# Design review: a nanobody against an HD domain-containing phosphohydrolase

The target is an HD domain-containing phosphohydrolase from Legionellaceae.

Target sequence: MTSQIDLNKQLKIDKRLLQQSFLDTILAFSDFVESRDSYTAGHQKRVALLSLNIATRANITNPHCLSAIYYGALIHDIGKIAIPMEYLVTPRRLTMNEYEIMKTHVAVGNKIIEHMDFPWDIKSVVFQHHERMDGSGYPNGLKGDEITIPARIVAIADVYEAMSTNRPYRNVISQETILKHLEEGKGTLFDANYVDCLYQCLTELRDIYEMNPNFRPFDPFIS

Starting nanobody, numbered sequentially along the chain: QVQLQESGGGLVQAGGSLRLSCAASGSSVEDNIVTWYRQAPGKQREWVATMLPFDITKYASSVEGRFTLSRDNAKNTVYLQMNSLKPEDTAVYYCNLFQFTEDYWGQGTQVTVSS

Every gain or loss described here, like every structure, is computed rather than measured.

## CDR contacts around target Tyr70 and Trp120

The first candidate combines D31Y, F54L and F100W. In the starting nanobody, which serves as the parent, Asp31 hydrogen-bonds to target Tyr70, and Phe54 lies against target Ala48, Leu49, Leu52 and Tyr70. Phe100 contacts target Gln19, Phe22, Leu23, Pro119 and Trp120, with a backbone hydrogen bond to Trp120. The candidate ranks far worse and has no reliable binding pose. Disturbing two well-packed rings is a plausible cause, but the changes cannot be judged separately.

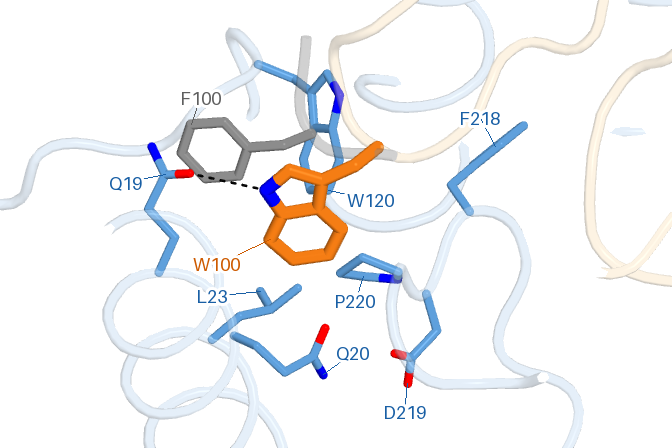
F100W near target Gln19, Leu23 and Trp120, with the old side chain gray, the new one orange and target residues blue. Dashes in these pictures mark polar contacts in a single prediction; the text counts only contacts that most of the models share.

P53Y replaces a CDR2 proline that rests on target Leu52 and Tyr70. The predicted effect is negative. Tyrosine keeps both contacts and adds a hydrogen bond to target Ser67, but binder Asp31 loses its bond to Tyr70. The larger ring may fit only at its neighbors' expense.

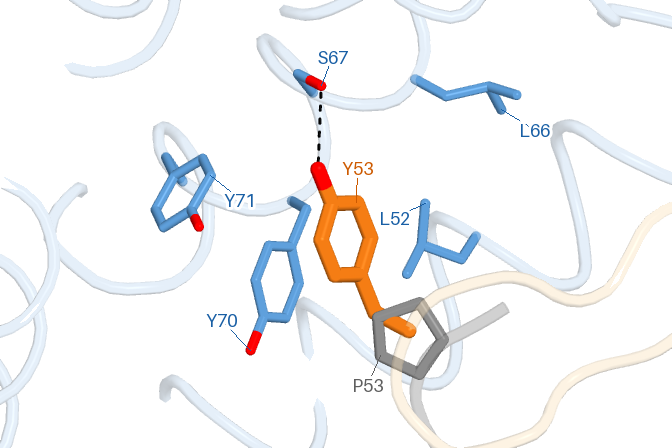
P53Y beside target Leu52, Ser67 and Tyr70.

Next come I56L, F98Q and F100N. Ile56 in CDR2 touches target Leu49, Leu52 and Asn53. In CDR3, Phe98 touches target Pro63 and His64, and Phe100 sits by target Leu23 and Trp120. This combination ranks far worse, with no dependable placement on the target. A small polar asparagine probably suits the largely hydrophobic Phe100 site poorly, though the other changes may contribute.

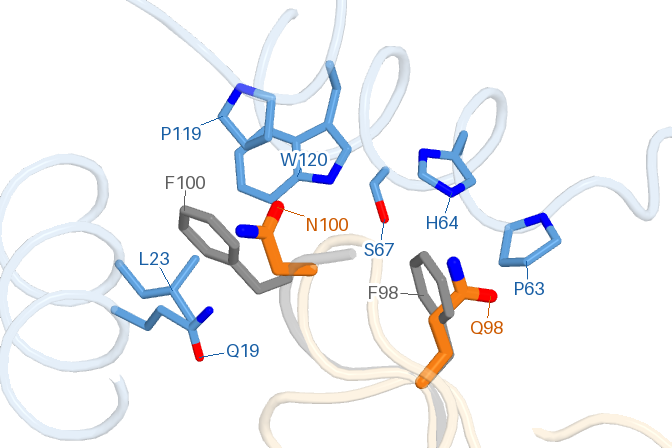
F100N and F98Q, overlaid on the parent's pose, near target Leu23, Pro63, His64 and Trp120.

F54W enlarges the CDR2 ring that meets target Ala48, Leu49, Leu52 and Tyr70. On its own, it has a strongly negative predicted effect. Tryptophan retains Leu49 and Tyr70 and hydrogen-bonds to the latter, but leaves Ala48 and Leu52. Binder Asp31 loses its hydrogen bond and Pro53 comes off target Leu52, while framework Trp47 reaches target Thr61. The indole seems too bulky to sit without shifting the binder.

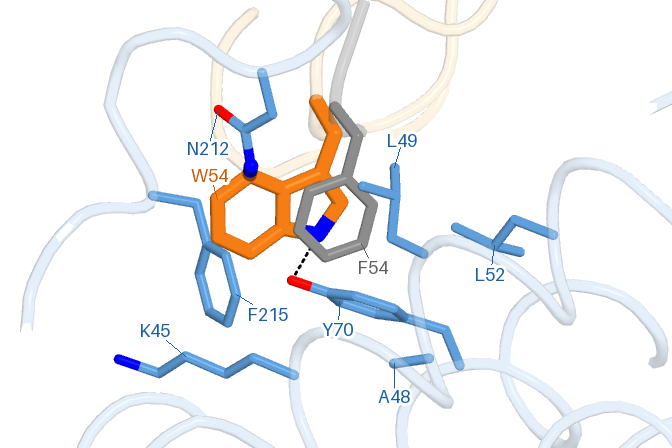
F54W among target Ala48, Leu49, Leu52 and Tyr70.

## The surface around target Pro63 and Leu66

I33Q, P53D and F98W alter all three CDRs. Ile33 contacts target Pro63 and Leu66, Pro53 contacts target Leu52 and Tyr70, and Phe98 contacts target Pro63 and His64. The candidate ranks far worse, and its pose is unresolved. Burying an amide or a charge against nonpolar surface is generally costly, which may be part of the reason.

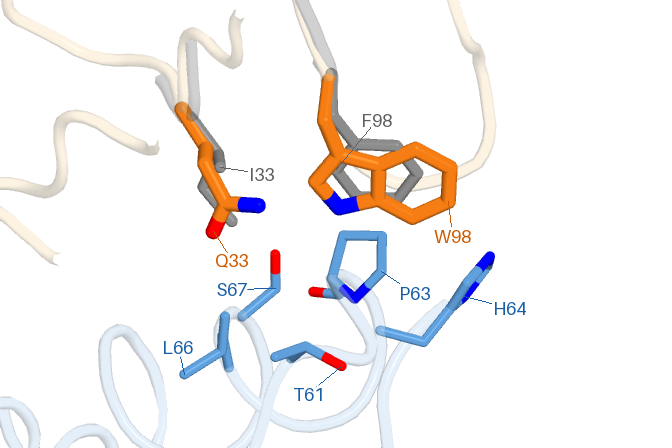
I33Q and F98W, superimposed on the parent's pose, beside target Pro63, His64 and Leu66.

Another candidate carries D31N, L52Y and F54M. The binder's Leu52 leans on target Leu66, while Asp31 and Phe54 both engage target Tyr70. The predicted effect is strongly negative, and no trustworthy complex emerges. Crowding at position 52 or loss of the rigid ring at 54 could each be responsible.

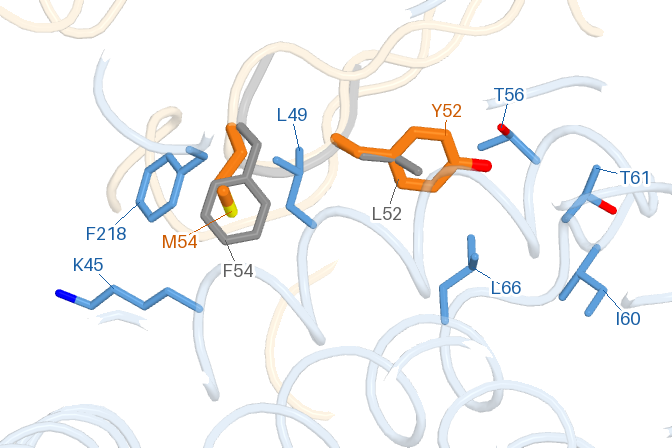
F54M and L52Y, placed in the parent's pose, near target Leu49, Thr56 and Leu66.

F98N puts a small amide in place of the CDR3 ring touching target Pro63 and His64. It ranks better and becomes the parent. Asn98 keeps only Pro63, and binder Thr101 also leaves His64. Phe100 gains target Arg16 and Gln20 while giving up Phe22 and its backbone bond to Trp120, and binder Glu102 reaches Arg16. Less bulk may let CDR3 settle toward Arg16, although this exchange of contacts does not clearly explain the gain.

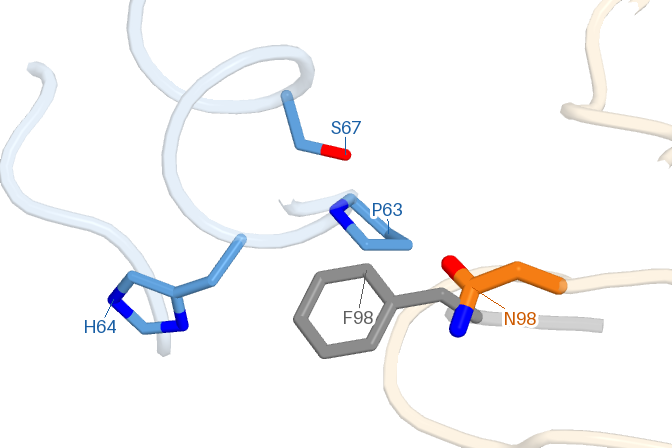
F98N next to target Pro63, His64 and Ser67.

## The hydrophobic contacts of CDR2 and CDR3

I56T, F100W and T101D are made on the Asn98 parent. Ile56 lies on target Leu49, Leu52 and Asn53. Phe100 spans target Arg16, Gln19, Gln20, Leu23, Pro119 and Trp120, and Thr101 touches Pro119. The result ranks far worse and cannot be placed with confidence. Extra bulk at position 100 and greater polarity at the other two sites are all possible causes.

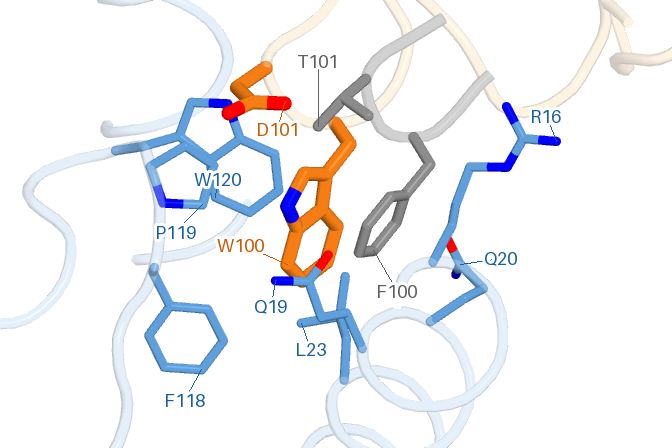
F100W and T101D near target Arg16, Leu23, Pro119 and Trp120.

F54L and I56V, joined by D103E, trim two side chains that share target Leu49 and Leu52. Asp103 in CDR3 has no lasting contact with the target. The predicted effect is strongly negative, leaving the pose uncertain. Shrinking both CDR2 residues may leave this hydrophobic patch poorly covered.

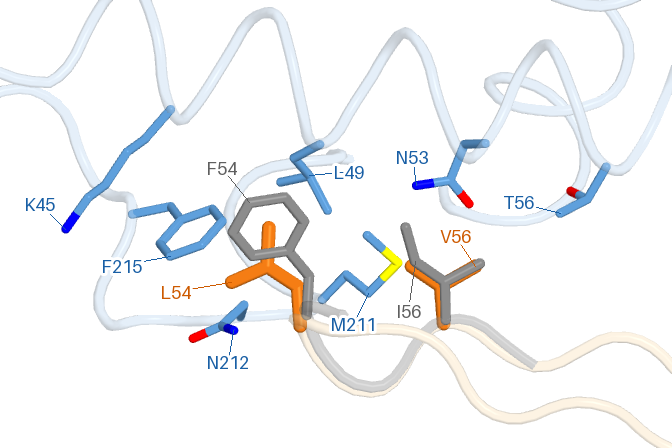
F54L and I56V, overlaid on the parent's pose, by target Leu49, Asn53 and Phe215.

L52T, P53N and F54L rewrite three consecutive CDR2 residues. Binder Leu52 here touches target Leu52 and Leu66, while Pro53 and Phe54 share target Leu52 and Tyr70. This candidate ranks far worse, without a credible binding geometry. The loop probably gives up too much of its nonpolar surface, along with the proline's rigidity.

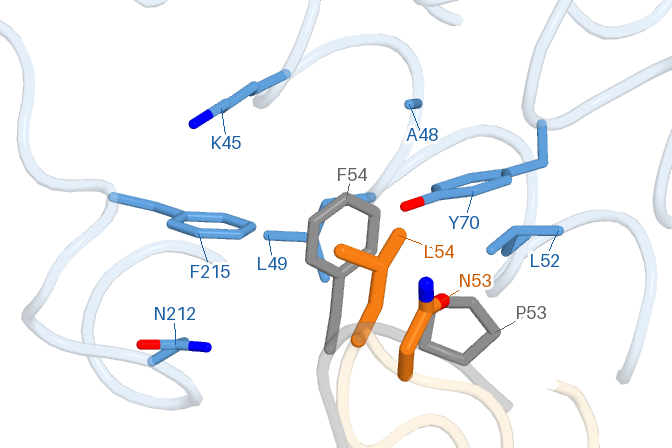
F54L and P53N, set in the parent's pose, near target Leu49, Leu52 and Tyr70.

F54Y adds just a hydroxyl to the ring seated against target Ala48, Leu49, Leu52 and Tyr70. The predicted effect is large and negative. Like tryptophan, tyrosine keeps Leu49 and Tyr70, hydrogen-bonds to Tyr70, and brings binder Trp47 onto target Thr61. Binder Pro53 loses both its partners, and binder Leu52 leaves target Leu66. The site appears closely matched to phenylalanine, so a new hydrogen bond does not repay the lost packing.

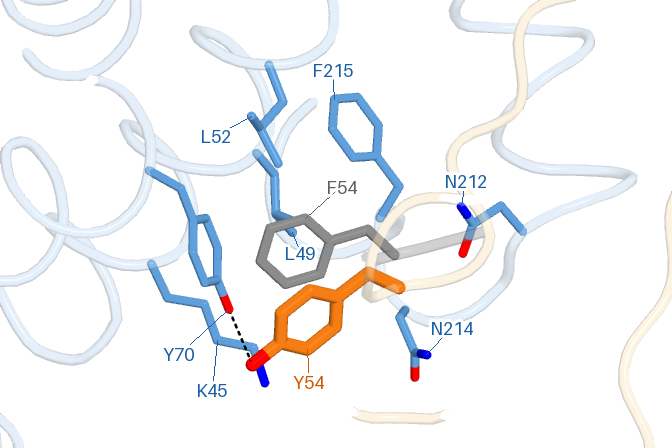
F54Y among target Leu49, Leu52, Tyr70 and Phe215.

## The interface edges near target Gln20 and Thr56

D31N, P53L and Q99G come together. In this parent, Asp31 only grazes target Tyr70 and Tyr71, Gln99 brushes target Gln20, and Pro53 sits on target Leu52 and Tyr70. The candidate ranks far worse and yields no reliable pose. As with P53Y, losing the proline may unsettle CDR2, but here its role is not isolated.

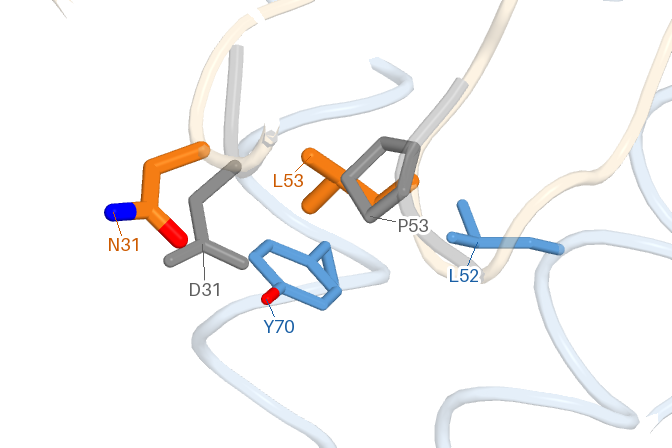
P53L and D31N, superimposed on the parent's pose, with target Leu52 and Tyr70.

Q99F changes only the CDR3 glutamine that lightly touches target Gln20. The predicted effect is positive, and the change joins F98N in the parent. Phe99 lies across target Arg16, Gln19, Gln20 and Leu23, while Phe100 leaves Arg16 and Gln20 and regains Phe22. Target Arg16 trades its contact with binder Glu102 for one with Val2 and a hydrogen bond to the Gly26 backbone. The ring likely helps by covering Leu23 and the aliphatic stretches of the long polar side chains nearby.

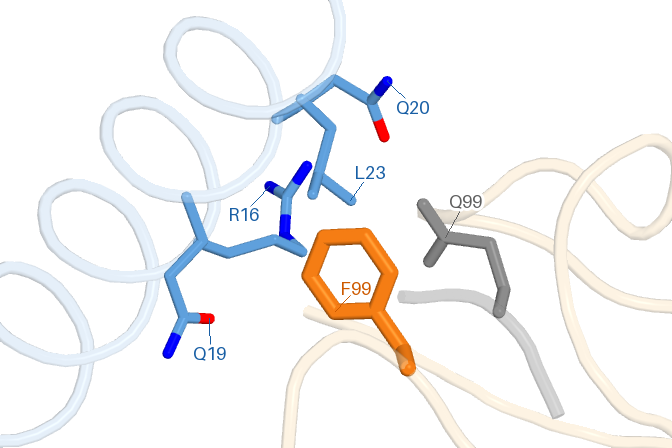
Q99F against target Arg16, Gln19, Gln20 and Leu23.

D55G, I56V and K58Q all fall in CDR2. Asp55 skims target Met211, Ile56 contacts target Leu49, Leu52 and Asn53, and Lys58 hydrogen-bonds to target Asn59 and the Thr56 backbone. The candidate ranks better, so all three changes enter the parent. Gly55 has no stable contact, Val56 keeps Leu52 and Asn53, and Gln58 rests on Thr56 while bonding to the backbones of target Thr56 and Ile60. Binder Trp47 gains target Thr61, but Val2, Asp31 and Ile33 lose their links to target Arg16, Tyr70 and Leu66, respectively. Glutamine's amide may suit the exposed backbone, and glycine may ease the turn, but no single change can be credited.

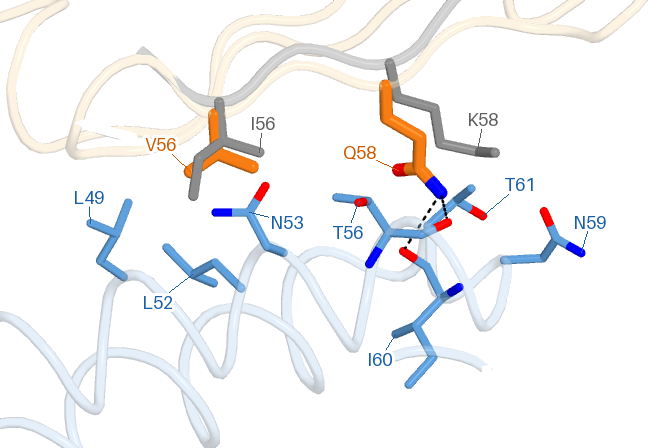
I56V and K58Q beside target Leu52, Asn53, Thr56 and Ile60.

Q58K, F99N and F100G replace the glutamine bonded to target Thr56 and Ile60 and the two rings that share target Gln19 and Leu23. The predicted effect is strongly negative, and the parent stands. No convincing pose is found, most plausibly because CDR3 loses its aromatic surface, although the return to lysine may also matter.

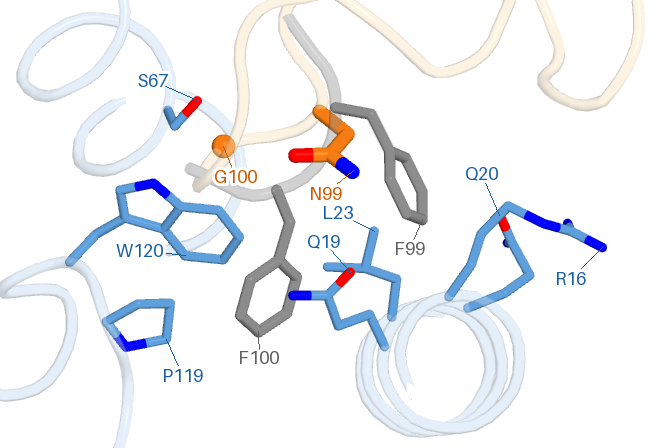
F100G and F99N, overlaid on the parent's pose, near target Arg16, Gln19, Leu23 and Trp120.

## The whole interface

The best design carries D55G, I56V, K58Q, F98N and Q99F, and it ranks far better than the starting nanobody.

Final sequence: QVQLQESGGGLVQAGGSLRLSCAASGSSVEDNIVTWYRQAPGKQREWVATMLPFGVTQYASSVEGRFTLSRDNAKNTVYLQMNSLKPEDTAVYYCNLNFFTEDYWGQGTQVTVSS

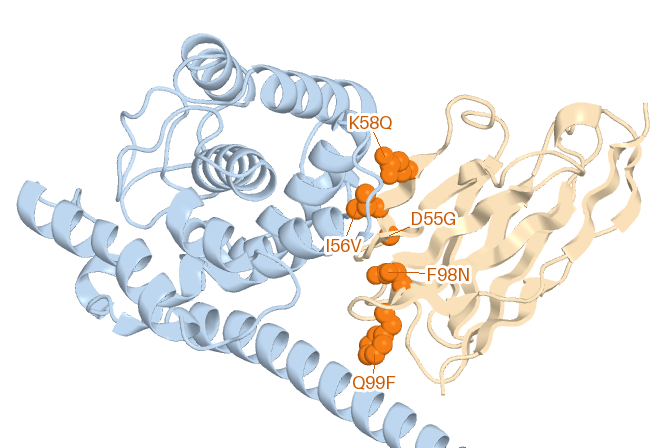
The final complex, with the target pale blue, the binder pale orange and side chains that differ from the start as orange spheres.

The predictions favor a binder that covers two largely hydrophobic patches. Around target Leu49, Leu52 and Tyr70, they favor Phe54 beside Pro53, with aliphatic residues at binder positions 52 and 56. Around target Leu23, they favor Phe99 reaching toward Arg16 and Phe100 toward Trp120. Support for Phe99 comes from a single change, whereas Phe100 is only ever replaced in combinations.

Between the patches, a small asparagine at binder position 98 is preferred to phenylalanine. Gly55, Val56 and Gln58 are favored as a set, with the glutamine bonding to target backbone. Binder Glu102 supplies a modelled salt bridge to target Lys15, though its value is untested.

The clearest changes to avoid are tyrosine or tryptophan at position 54 and tyrosine at 53, each of which adds a hydrogen bond yet ranks worse. Every combination that replaces Pro53, Phe54 or Phe100 ranks far worse, so the predictions favor keeping these residues and refining their neighbors.